Scientist: The target is hypoxia-inducible factor-proline dioxygenase: MQMDLRIWSAQNTAMVACYPGNGTGYVRHVDNPNGDGRCVTCIYYLNKDWDAKVSGGILRIFPEGKAQFADIEPKFDRLLFFWSDRRNPHEVQPAFATRYAITVWYFDADERARAKVKYLTGEKGVRVELNKPSDSVGKGVL

The starting design is a 63-residue minibinder: QRVREHRGRPSPELRAWLDAALARAEAAGPSSGSDPSRLEVPVPVPEEVAAELRAYVVEFEED

Where do they meet?

Colleague: Mostly on the target's strands. The binder's first strand pairs with target Leu79 and Phe81, and its second with target Ala14, Val16 and Cys18. Its two helices cover largely hydrophobic surfaces. These structures and all binding effects are computed, not measured, so they may be mistaken.

Scientist: Is predicted binding worse or better with binder mutations Glu5 to Phe, Glu26 to Phe and Pro44 to Ile?

Colleague: Worse. Phe5 reaches target Ile72 but gives up the salt bridge to target Arg78, possibly a poor trade. Phe26 still meets target Tyr100, and position 44 remains peripheral.

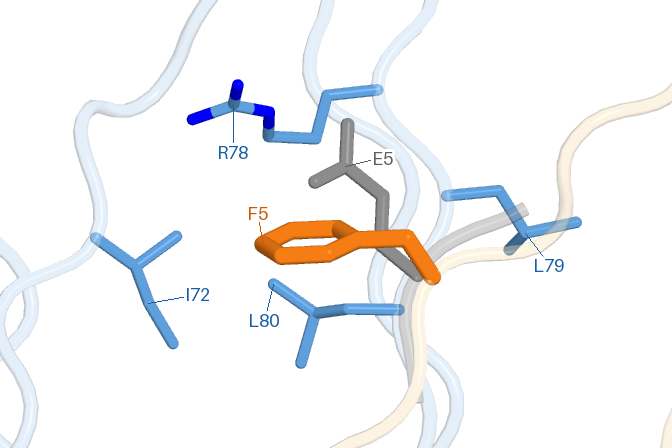
Glu5 to Phe near target Ile72, Arg78 and Leu80, with the old side chain gray, the new one orange and target residues blue. Dashes in these pictures mark polar contacts in a single prediction; some don't hold up in repeat predictions, and the text doesn't count them.

Scientist: Should a mutant with Arg7 to Ile and Leu18 to Glu keep, gain or lose binding?

Colleague: It is likely to lose a great deal. Ile7 removes a like-charge encounter with target Arg78, but Glu18 puts an acid against target Tyr44 and Leu46, near target Asp77. Burial and repulsion probably outweigh its new hydrogen bond to that tyrosine.

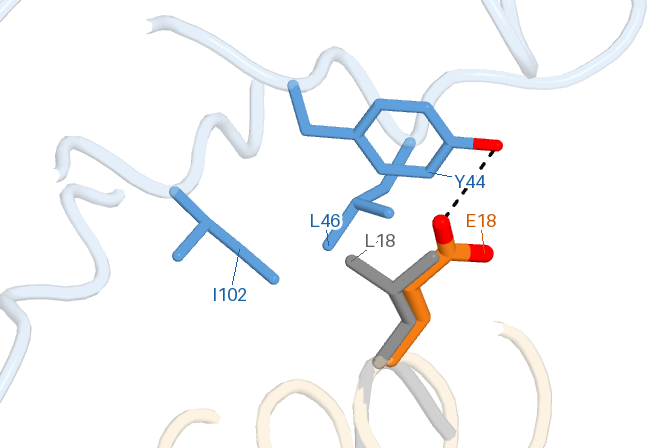
Leu18 to Glu beside target Tyr44, Leu46 and Ile102.

Scientist: Is the interaction likely to be reinforced by Arg15 to Glu and Glu26 to Ala?

Colleague: No, likely undermined. The binder loses its salt bridge to target Asp77, and the short Ala26 only grazes target Tyr100. Either loss could matter.

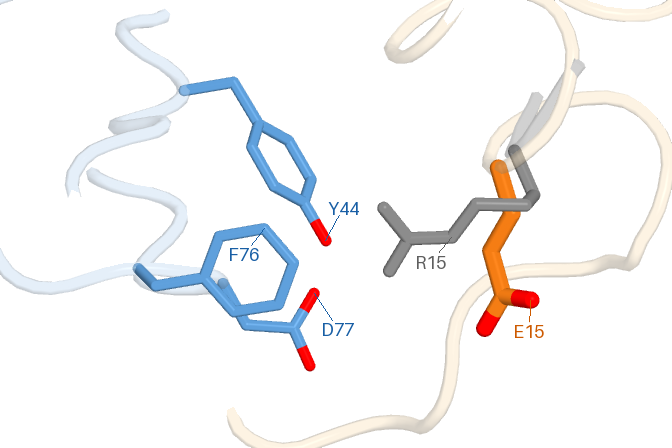
Arg15 to Glu with target Tyr44, Phe76 and Asp77.

Scientist: Is modelled binding worse or better with Ala25 to Tyr and Glu26 to Met?

Colleague: Far worse. Tyr25 adds contacts with target Ala17 and Cys18, but Met26 hardly reaches target Tyr100. Binder Pro30 and Pro36 lose their links to target Cys18 and Asn22, so the bulky ring may displace their loop, though other mutants lose these too.

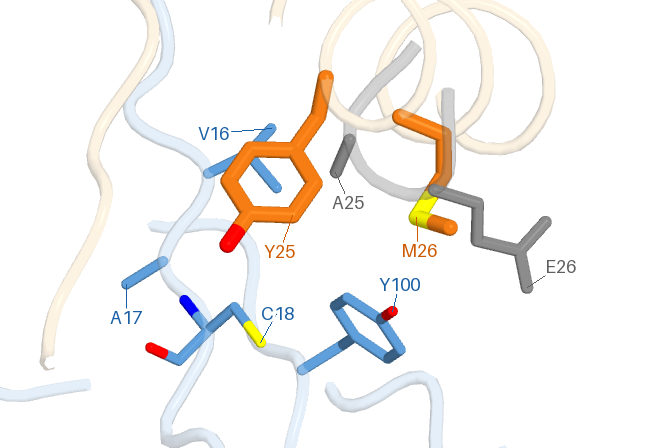
Ala25 to Tyr and Glu26 to Met near target Val16, Ala17, Cys18 and Tyr100.

Scientist: Would you expect His6 to Met, Arg15 to Tyr and Leu53 to Lys to keep, gain or lose binding?

Colleague: To lose it heavily. This mutant cannot be placed reliably, so its contacts are unknown. Removing the Arg15 salt bridge could hurt, as could putting a charge where Leu53 rests against target Leu79 and Tyr106.

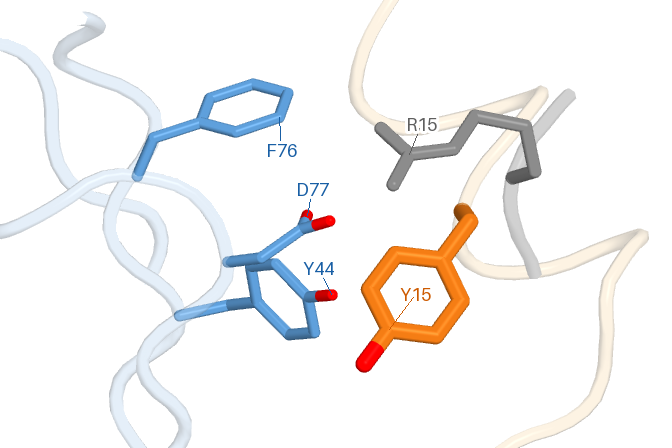
Arg15 to Tyr, laid onto the earlier design's pose, with target Tyr44, Phe76 and Asp77.

Scientist: Are Arg15 to Val and Leu39 to Met likely to strengthen the interaction?

Colleague: No, they likely weaken it. Met39 keeps the backbone hydrogen bond to target Cys18 and adds packing there, but Val15 cannot bridge to target Asp77. The extra packing apparently fails to compensate.

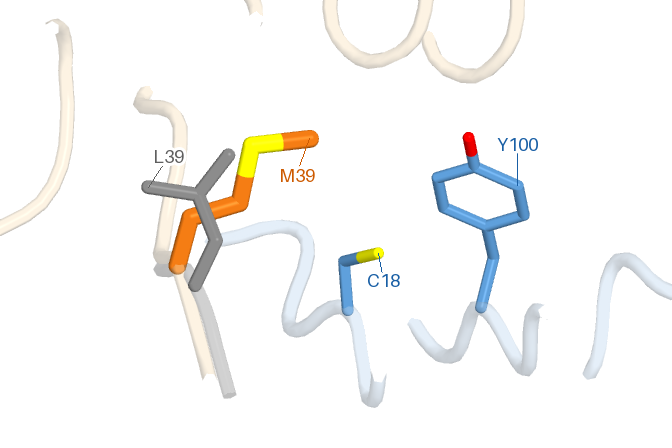
Leu39 to Met beside target Cys18 and Tyr100.

Scientist: Is the prediction worse or better with Leu18 to Pro, Arg38 to Asn and Glu61 to Asp?

Colleague: Much worse. Asn38 gains hydrogen bonds to target Thr24 and Gly25, but Asp61 loses the salt bridge to target Arg6 and sits near the like-charged target Asp4. Pro18 still touches target Tyr44 and Leu46, yet proline may destabilize the binder's first helix.

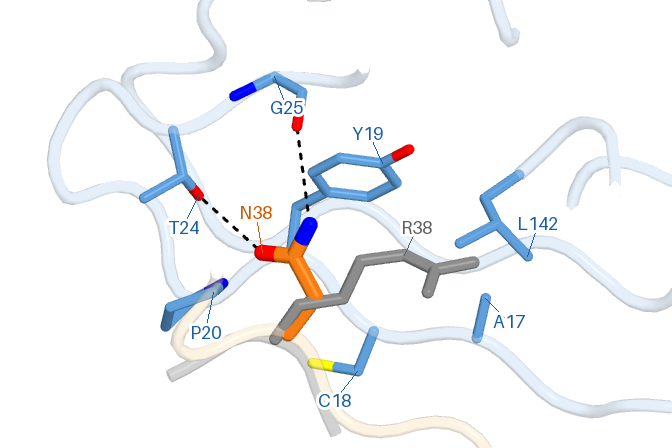
Arg38 to Asn near target Tyr19, Thr24 and Gly25.

Scientist: What is expected of binding with Val3 to Met, His6 to Phe and Val49 to Trp?

Colleague: A large loss. Met3 exchanges target Leu80 for Ala70, Phe6 adds contact with target Phe81, and Trp49 finds no stable partner. Binder Leu18 also loses target Leu46. These shifts don't clearly explain so large a drop.

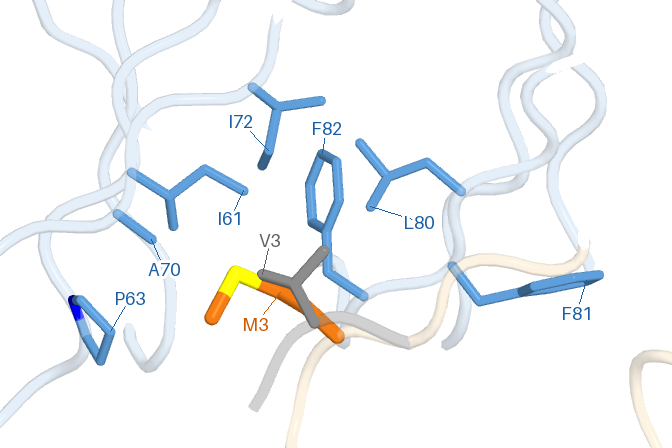
Val3 to Met among target Ile61, Ala70 and Leu80.

Scientist: Is the interaction likely to be reinforced by Val3 to Ile and Glu26 to Arg?

Colleague: Yes, likely reinforced, and this mutant replaces the start as the running best. Ile3 keeps target Ile61 while leaving Leu80, and Arg26 still lies against target Tyr100. Binder Gly8 gains a backbone hydrogen bond to target Asp77, so longer strand pairing may help, but neither mutation can be credited alone.

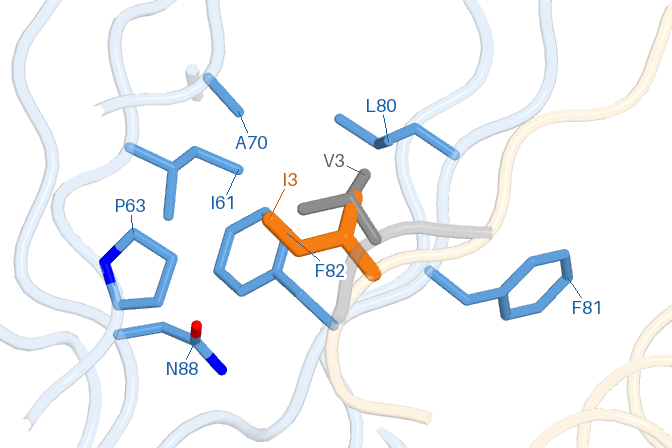
Val3 to Ile near target Ile61, Leu80 and Phe82.

Scientist: From there, is predicted binding worse or better with Gln1 to Trp, Gly8 to Tyr and Arg15 to Leu?

Colleague: Far worse. Trp1 reaches target Ile61, Ala70 and Ile72, but positions 8 and 15 both let go of target Asp77. Backbone bonds to target Leu79 and Phe81 also vanish, suggesting that the first strand comes unpaired.

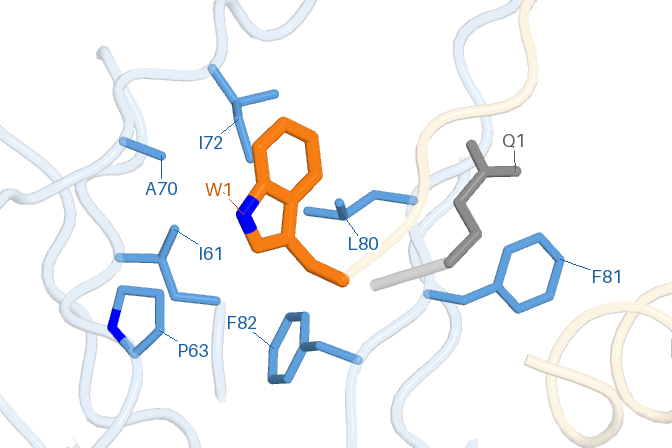
Gln1 to Trp near target Ile61, Ala70 and Ile72, with the old binder laid onto the new pose.

Scientist: Should Ile3 to Val, Glu5 to Asn and Leu39 to Ile keep, gain or lose binding?

Colleague: They are likely to lose binding. Val3 still meets target Ile61, Asn5 hydrogen-bonds to target Arg78 but leaves Ile72, and Ile39 keeps its backbone pairing. Further away, the second helix sheds contacts with target Trp8, Trp83 and Tyr106, which may contribute.

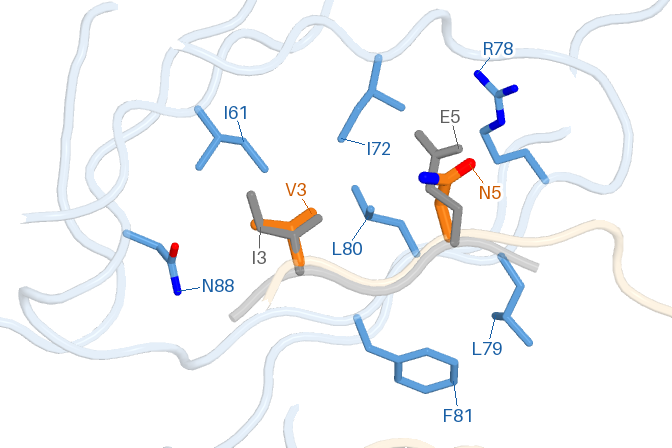
Ile3 to Val and Glu5 to Asn with target Ile61, Ile72, Arg78 and Leu80.

Scientist: Are His6 to Tyr, Arg54 to Glu and Glu61 to Ala likely to strengthen the interaction?

Colleague: Yes, likely so, and all three join the running best. Tyr6 keeps histidine's contacts with target Leu79 and Phe81. Glu54 stays against target Trp8 and Tyr106, losing a hydrogen bond to the former's backbone. Ala61 retains target Trp8 but drops Gln2 and Trp83. The contacts don't explain the gain.

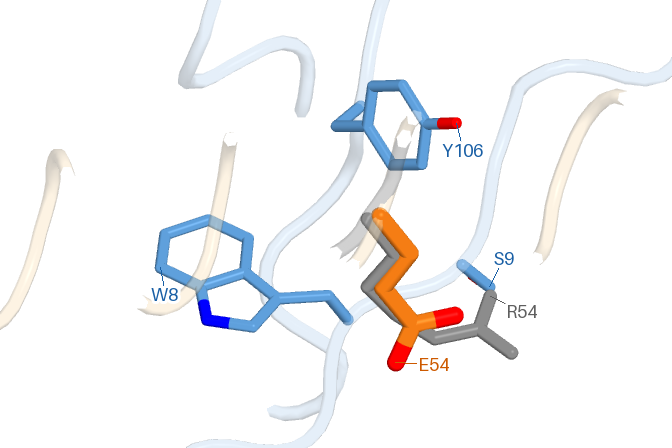
Arg54 to Glu beside target Trp8, Ser9 and Tyr106.

Scientist: Is computed binding worse or better with Val41 to Ala and Phe60 to Trp?

Colleague: Worse. Ala41 still pairs with target Val16, and Trp60 touches the same residues as phenylalanine. Alanine's weaker preference for strands or tryptophan's bulk might be responsible.

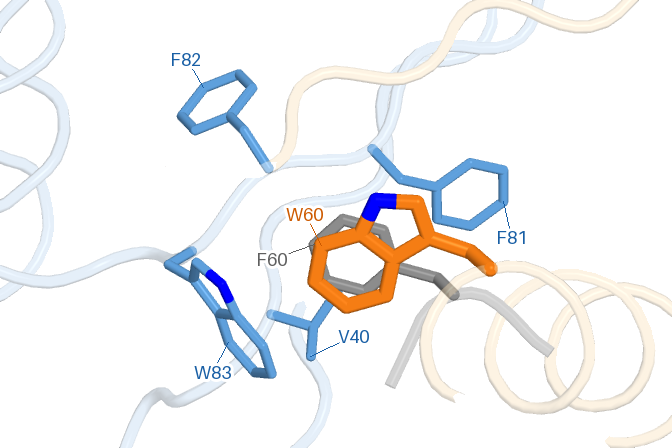
Phe60 to Trp among target Val40, Phe81, Phe82 and Trp83.

Scientist: Is a mutant with Pro44 to Leu and Glu54 to Tyr expected to keep, gain or lose binding?

Colleague: It likely keeps about the same binding, so the running best stands. Position 44 still only skims the target. Tyr54 trades target Trp8 for Leu5 and keeps its hydrogen bond to target Tyr106. That bond uses the binder's backbone, which may explain the tolerance.

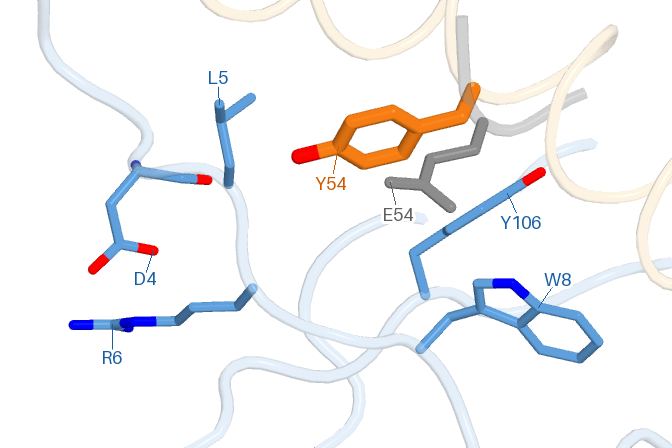
Glu54 to Tyr near target Leu5, Trp8 and Tyr106.

Scientist: Would Glu5 to Asp, Leu14 to Met and Arg15 to Glu reinforce the modelled interaction?

Colleague: No, they likely undermine it. Asp5 forms a salt bridge with target Arg78, and Met14 settles against target Tyr44. However, target Asp77 loses both its salt bridge and its backbone bond to binder Gly8, plausibly the greater cost.

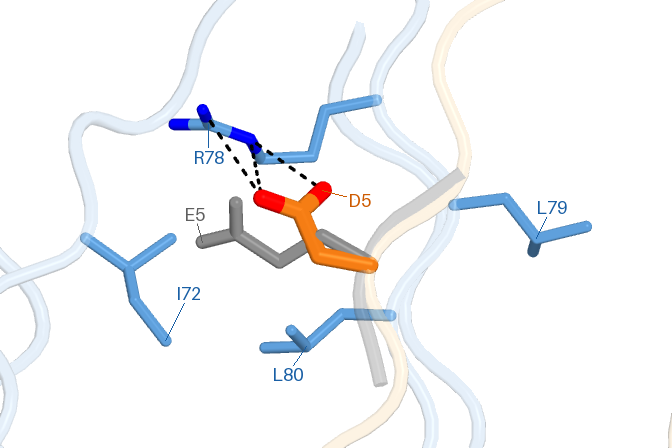
Glu5 to Asp with target Ile72, Arg78 and Leu80.

Scientist: Is predicted binding worse or better with Leu14 to Met, Arg26 to Tyr and Val57 to Pro?

Colleague: Worse. Met14 again meets target Tyr44, but Tyr26 only brushes target Tyr100. Pro57 gives up valine's contacts with target Trp8, Val40, Phe81 and Tyr106, and may distort the second helix.

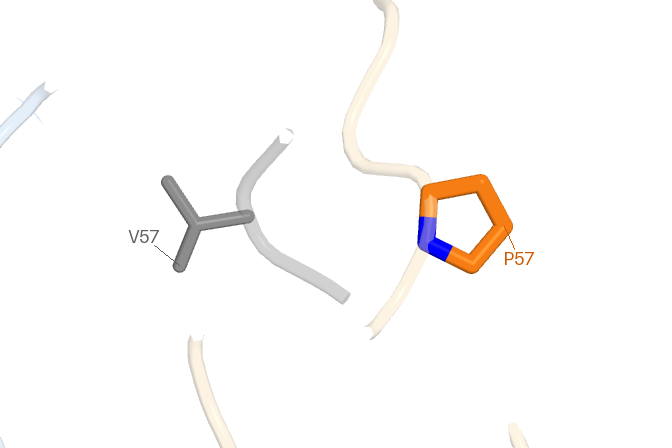
Val57 to Pro, with the old binder laid onto the new pose and no target residue close enough to draw.

Scientist: Which design comes out best overall?

Colleague: The one carrying Val3 to Ile, His6 to Tyr, Glu26 to Arg, Arg54 to Glu and Glu61 to Ala, predicted to bind far better than the start: QRIREYRGRPSPELRAWLDAALARARAAGPSSGSDPSRLEVPVPVPEEVAAELEAYVVEFAED

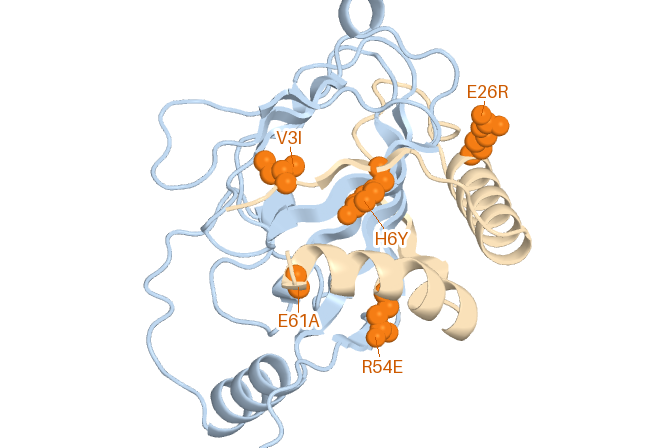
The final complex, with the target pale blue, the binder pale orange and side chains that differ from the start as orange spheres.

Scientist: So what does this target want from a binder?

Colleague: The predictions favor backbone pairing along two stretches, through binder positions 4, 6 and 8 and positions 39, 41, 43 and 45. They favor hydrophobic helix faces, with Trp17, Leu18, Leu22 and a small Ala25 on one, and Leu53, Tyr56, Val57 and Phe60 on the other. The favored design also sets Ile3 against target Ile61, Tyr6 against target Phe81 and the long Arg26 against target Tyr100.

Binder Arg15 looks worth keeping opposite target Asp77, since every mutant replacing it fares worse, although none changes it alone. Positions 44 and 54 seem more tolerant. The predictions discourage prolines within the helices, charges at 18 or 53, and extra side-chain contact that comes at the expense of strand pairing.